The target is 5-carboxymethyl-2-hydroxymuconate isomerase from Duganella, possibly a single domain of it: MPHLVIEVTRELLPQPGGAKSLLPVLGDIHSEFSHLGFARLEDMKSRVVVQDAALAGGDEEAQFIVATLTTTQDRPHTMQRAMADLIRSRLHQFIESQQLASSWQCCVFFRHVGTEGYIKSQSR

The starting design is a helical minibinder of 64 residues: DDEEALEELFAFIDKHFDEKEKEIILKELYKKAKNNKHSKKSIREIYAEFKEQLKEEHKKRKKQ

Co-folded model of the target and the binder:
Amino acid sequence: MPHLVIEVTRELLPQPGGAKSLLPVLGDIHSEFSHLGFARLEDMKSRVVVQDAALAGGDEEAQFIVATLTTTQDRPHTMQRAMADLIRSRLHQFIESQQLASSWQCCVFFRHVGTEGYIKSQSR
Amino acid sequence: DDEEALEELFAFIDKHFDEKEKEIILKELYKKAKNNKHSKKSIREIYAEFKEQLKEEHKKRKKQ
């Protein structure tokens, strides 16, 4: 049941498209996770949140993209790093392809909450 | 199942290899998983075979 949340500063997103430009990248990540056996395709959920304001140290012009992958299973450490590195690589490639003048960072967190920490219901 | 086979492989890697070795092993694993379209092996079979390969390499290293 992995949830992937992408928090991104606005300048890292291309125009036109904005946050929706990340949907193909998220689709690729979902497909690769499924192919490698990290998760079932139908179990993956991803969303993008654009940041109106950001600060890194004292730098108000800082640009960064932060991914948080939350799962209910505790995974071997090397598996967690492989999952996180796959996300990092795809996000890095996407932003790098835009050839931005500003510097930026790509960060990934892996977080495990256990099954008791996750409740889902569906309408309809 | 495929997730269980994958977790067993990664648990073996965690236990027996250092960080430099892990980086090399992960690159090889990705190549095998990506290149297997022709062979039609399941991902579970790929992981089981790779685990056995690593076991044999680990044995050879200890004999030296």

The site joins two stretches of the target, His35 to Phe38 and Gln73 to Leu86, each part helix and part loop. The binder's first helix lies across both, with its second and third helices alongside. All structures and binding effects described here are inferred by computation, not observed. Each round alters the baseline, the best design so far. Replaced residues are always the binder's, and the partners they touch are the target's.

Is binding preserved, improved or reduced with methionine in place of Asp14 and isoleucine in place of Tyr30? It is predicted to be reduced. Asp14, on the first helix, rests against Pro76 and Thr78 and hydrogen-bonds to the Thr78 side chain and the backbone of His77 and Thr78. Tyr30, on the second, only grazes Leu36, Phe38 and Ala82. The variant has no reliable pose. Methionine is poorly equipped for aspartate's bonds, a plausible cause, though either replacement could be responsible.

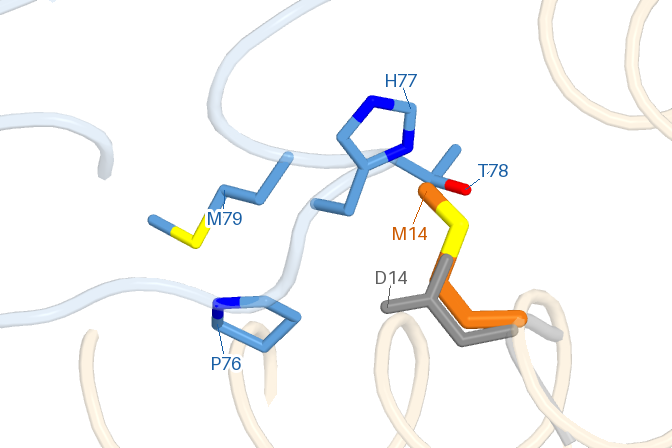
Methionine in place of Asp14, laid onto the earlier pose near Pro76, His77 and Thr78, with the old side chain gray, the new one orange and target residues blue. The close-ups each come from a single predicted structure, whose polar contacts are dashed; the discussion ignores those that don't recur across predictions.

Do threonine in place of Asp18 and glutamine in place of Lys22 make this a better binder? No, it is predicted to be about the same. Loop position 18 makes no lasting contact either way. On the second helix, Gln22 settles against Thr78, which lysine only brushed. The binder's Glu3 and Phe10 gain hydrogen bonds to Gln73 and Thr78 respectively, yet these additions bring no clear benefit, and the baseline stays.

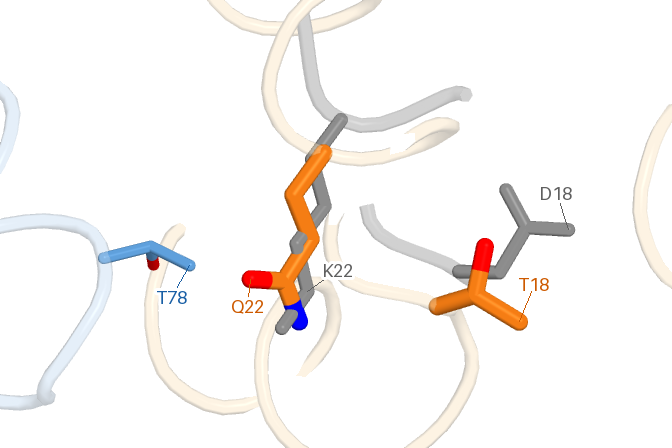
Glutamine in place of Lys22 and threonine in place of Asp18, with the target's Thr78.

Does a variant with phenylalanine in place of Tyr30 and valine in place of Tyr47 hold the target more tightly? Seemingly not; its predicted grip loosens. Tyr47, on the third helix, leans on Leu36 and hydrogen-bonds to its backbone. Valine is much shorter and has no hydroxyl, while Phe30 also sheds a hydroxyl. No dependable pose emerges, and the two losses cannot be separated.

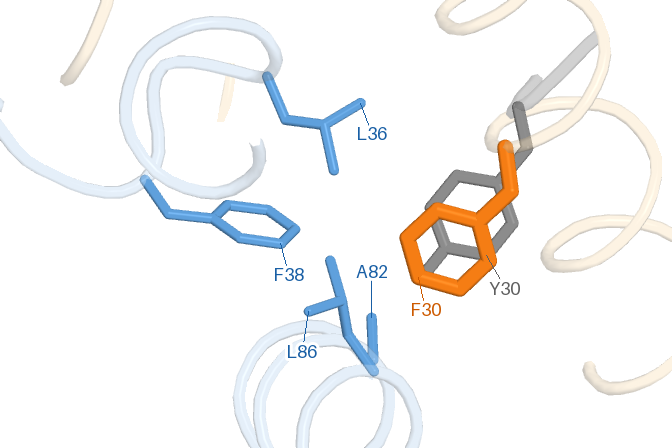
Phenylalanine in place of Tyr30, near Leu36, Phe38, Ala82 and Leu86.

Is binding preserved, improved or reduced with aspartate in place of Glu3? It is predicted to be preserved. Glu3, near the start of the first helix, forms a salt bridge with Arg75. The shorter aspartate keeps that bridge and adds a hydrogen bond to Gln73. Either acid appears to serve, so glutamate remains.

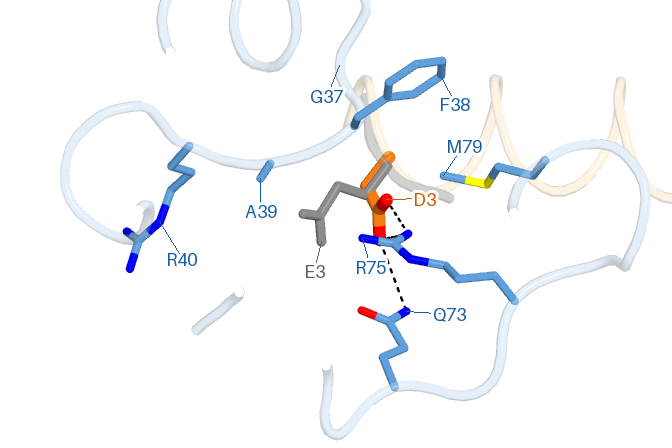
Aspartate in place of Glu3, near Gly37, Gln73 and Arg75.

Do isoleucine in place of Glu3, asparagine in place of Leu6 and glutamine in place of Asp14 make a better binder? No, a worse one is predicted, with no trustworthy pose. Each replacement disturbs a first-helix contact. Isoleucine cannot pair with Arg75, asparagine brings a polar amide to where leucine nestles against Gly37, Phe38 and Met79, and glutamine changes both reach and charge beside Thr78. Any of them could contribute.

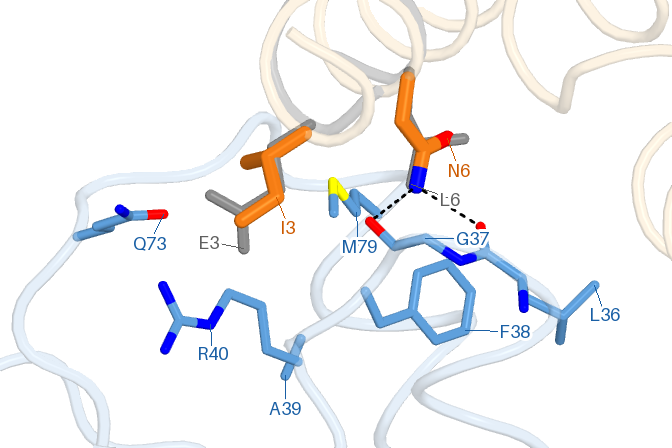
Asparagine in place of Leu6 and isoleucine in place of Glu3, near Gly37, Phe38, Gln73 and Met79.

Does a variant with isoleucine in place of Leu26 and leucine in place of Ile43 hold on more tightly? Seemingly yes, as modelled. On the second helix, Leu26 touches Thr78, whereas isoleucine reaches Ala82 as well. On the third, Ile43 skims His35, whereas leucine also skims Leu36. The binder's Asp14 loses its bond to the His77 backbone. Both swaps move a branch without changing size, suggesting a better hydrophobic fit, and both enter the baseline.

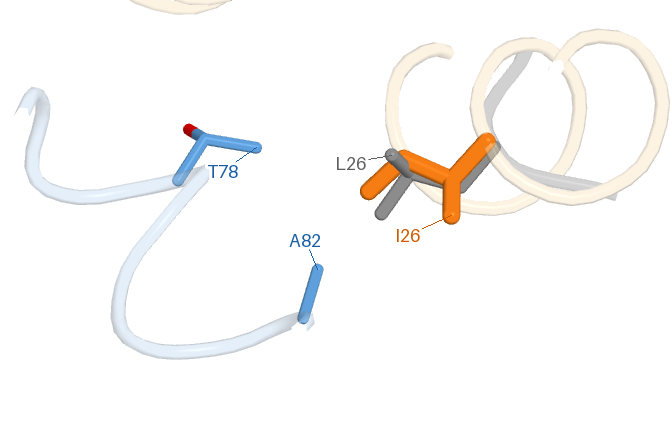
Isoleucine in place of Leu26, beside Thr78 and Ala82.

Is binding preserved, improved or reduced with methionine in place of Phe10, leucine in place of Ile26 and histidine in place of Ala33? The prediction is that it is greatly reduced. Phe10 sits mid-interface against Phe38, Pro76, Thr78, Met79 and Ala82, a surface that flexible methionine may cover less well than a flat ring. Leu26 reverses a replacement just adopted, and histidine adds bulk where alanine hydrogen-bonds to His35 through its backbone. With no convincing pose, the blame cannot be divided.

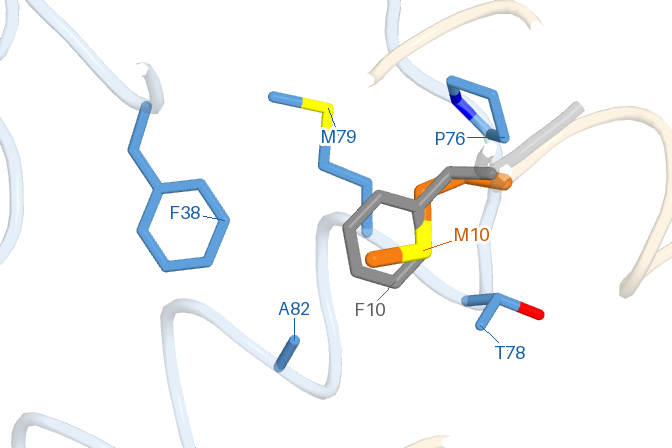
Methionine in place of Phe10, among Phe38, Pro76, Thr78, Met79 and Ala82.

Does phenylalanine in place of Tyr30, on its own, make a better binder? No, the prediction is a worse one. Tyrosine now lies against Leu36. Phenylalanine keeps that contact and adds Phe38 and Ala82, but the binder's Phe10 loses touch with Phe38. Without its hydroxyl the ring may settle deeper at its neighbour's expense, so more packing by one residue need not help the whole.

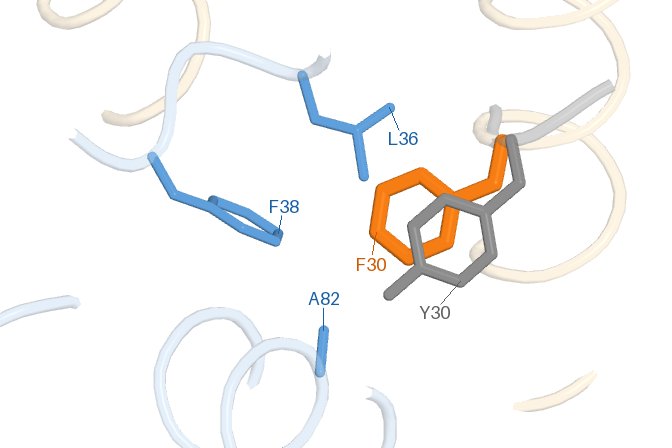
Phenylalanine in place of Tyr30, beside Leu36, Phe38 and Ala82.

Does a variant with alanine in place of Asp2, leucine in place of Glu7 and leucine in place of Lys51 grip more tightly? Seemingly yes, the prediction says. Glu7 lies against Arg75 and Met79 and forms a salt bridge with the arginine. Leucine keeps only Met79, a natural partner for a nonpolar side chain, and the binder's Ile26 slips off Thr78. Positions 2 and 51, on the first and third helices, have no stable target contact before or after. The contacts do not explain the gain, but all three replacements carry forward.

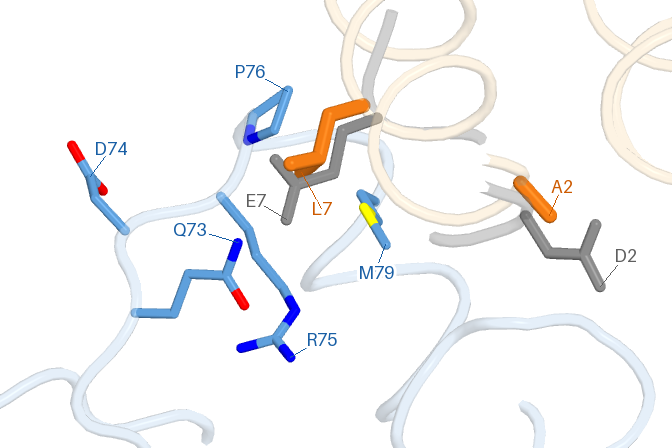
Leucine in place of Glu7 and alanine in place of Asp2, with the target's Gln73, Arg75 and Met79.

Is binding preserved, improved or reduced with lysine in place of Glu3, arginine in place of Leu6 and lysine in place of Arg44? It is predicted to fall sharply, and no credible pose is found. Glu3 by now only brushes Gly37 and Gln73, and Arg44, on the third helix, has no regular partner. Leu6 is the substantial contact, so a long, charged arginine against Gly37, Phe38 and Met79 is the likeliest culprit.

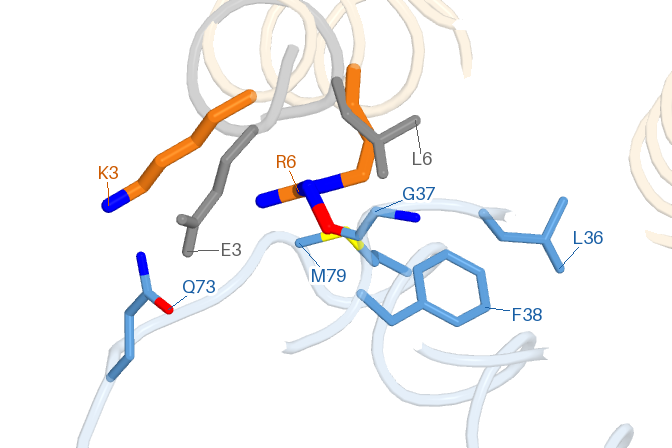
Arginine in place of Leu6 and lysine in place of Glu3, near Gly37, Phe38, Gln73 and Met79.

Do arginine in place of Leu6 and asparagine in place of Ala11 make a better binder? No, a far worse one is expected, again without a reliable pose. Ala11, on the first helix, hardly reaches Pro76. Arg6 is shared with the previous round, strengthening the inference that the patch around Phe38 and Met79 disfavors charge, although neither round tests it alone.

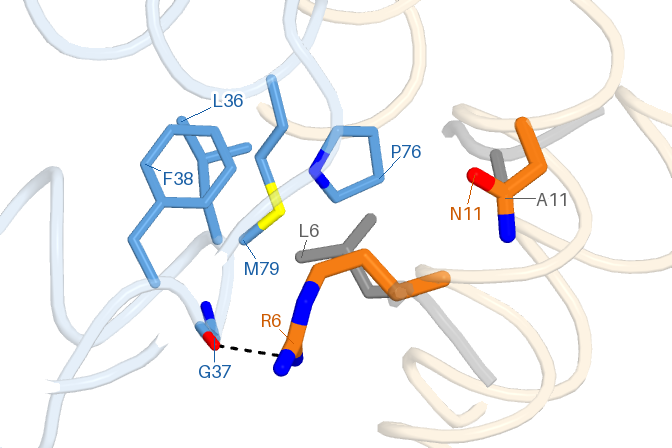
Arginine in place of Leu6 and asparagine in place of Ala11, near Phe38, Pro76 and Met79.

Does a variant with proline in place of Lys22 and isoleucine in place of Tyr47 hold on more tightly? Seemingly not; its modelled grip loosens greatly. In this baseline Lys22 lies along Thr78 and hydrogen-bonds to it, while Tyr47 bonds to the Leu36 backbone. Neither new side chain can make such bonds, and proline may also distort the second helix. The pose becomes uncertain, so either loss could be the reason.

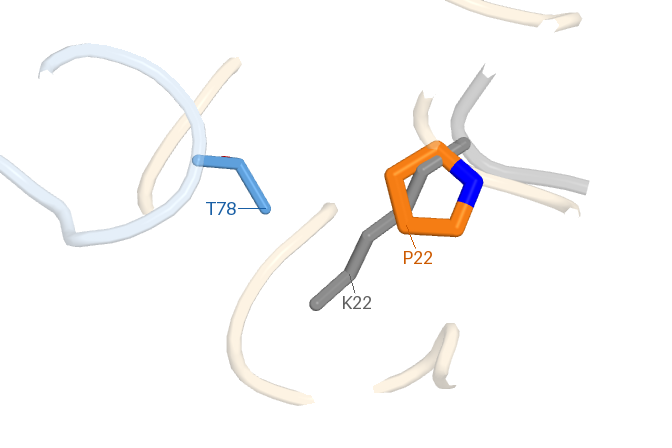
Proline in place of Lys22, near Thr78.

Is binding preserved, improved or reduced with valine in place of Ala11 and phenylalanine in place of Tyr30? Reduced, according to the prediction. Valine, like alanine, just grazes Pro76. Phe30 again extends from Leu36 to Phe38 and Ala82, and the binder's Phe10 again loses Phe38. A new salt bridge between the binder's Lys34 and the target's Glu32 does not compensate. The resemblance to the lone Phe30 replacement points to position 30.

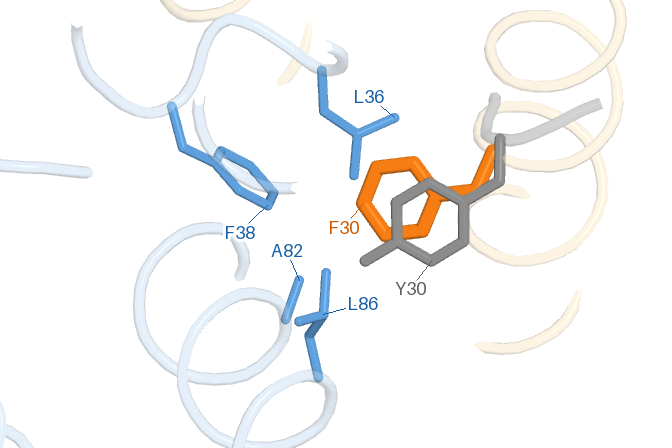
Phenylalanine in place of Tyr30, near Leu36, Phe38, Ala82 and Leu86.

Does asparagine in place of Glu3 make a better binder? Yes, it is predicted to. Where glutamate only brushed Gly37 and Gln73, asparagine hydrogen-bonds to the Gly37 backbone and to Gln73, and the binder's Leu7 now rests on Gln73 and Arg75. A short amide that both donates and accepts bonds seems suited to bridging these two target loops. Aspartate earlier bonded to Gln73 without benefit, which hints that the Gly37 bond matters. Asn3 joins the baseline.

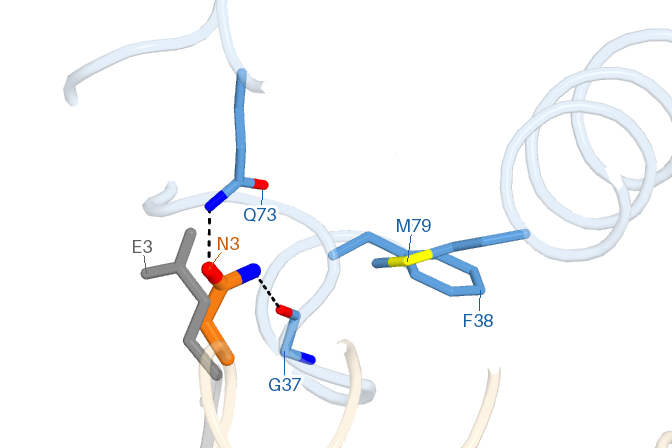
Asparagine in place of Glu3, near Gly37, Phe38, Gln73 and Met79.

Does a variant with arginine in place of Lys22 and glycine in place of Ala33 hold the target more tightly? Seemingly not; its computed grip weakens. Arginine keeps the charge but loses lysine's hydrogen bond and scarcely touches Thr78. Gly33 skims His35 and Leu36, much as alanine skimmed Leu36, but glycine tends to destabilize helices. Either effect might outweigh a new bond from the binder's Tyr30 to the Ala82 backbone.

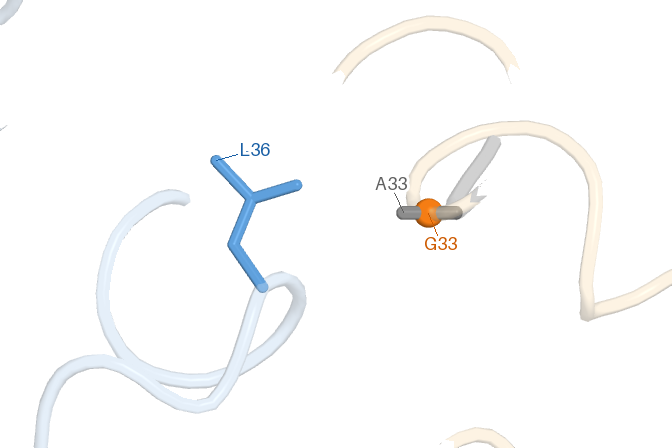
Glycine in place of Ala33, near Leu36.

Is binding preserved, improved or reduced with lysine in place of Asn3 and proline in place of Ser42? It is predicted to be reduced. Lysine lies against Gln73 but makes neither of asparagine's hydrogen bonds, and the binder's Leu7 loses Gln73. Loop position 42 has no consistent target contact in either form, so the broken bridge is the likelier cause.

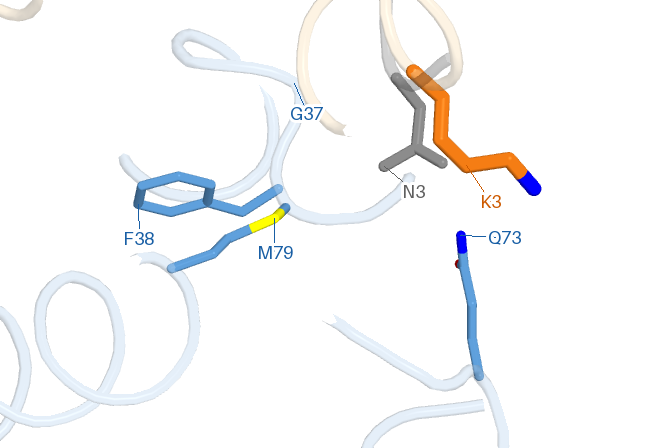
Lysine in place of Asn3, near Gly37, Phe38, Gln73 and Met79.

The best design overall carries Ala2, Asn3, Leu7, Ile26, Leu43 and Leu51, has a confidently modelled interface, and is predicted to bind far better than the start: DANEALLELFAFIDKHFDEKEKEIIIKELYKKAKNNKHSKKSLREIYAEFLEQLKEEHKKRKKQ

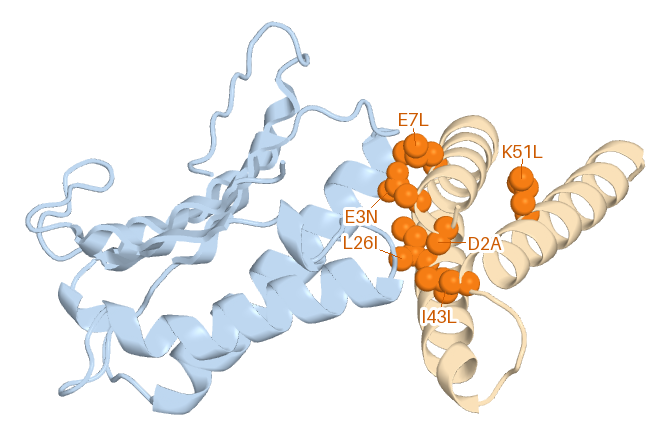
The final complex, with the target pale blue, the binder pale orange and side chains that differ from the start as orange spheres.

The predictions favor a nonpolar core on the binder's first helix: leucine at 6 against the target's Gly37, Phe38 and Met79, leucine at 7 against Gln73, Arg75 and Met79, and phenylalanine at 10 spanning both stretches of the site. Around it they favor well-placed hydrogen bonds, from Asn3 to Gly37 and Gln73, from Asp14 and Lys22 to Thr78, and from Tyr47 to the Leu36 backbone. The binder's Tyr30 and Leu43 complete the packing around Leu36, and the starting salt bridges to Arg75 appear dispensable.

The clearest thing to avoid is phenylalanine at 30. On the weaker evidence of combined replacements, the predictions also disfavor polar or charged side chains at 6, lysine at 3, proline or arginine at 22, aliphatic side chains at 47, and giving up Phe10 or Asp14.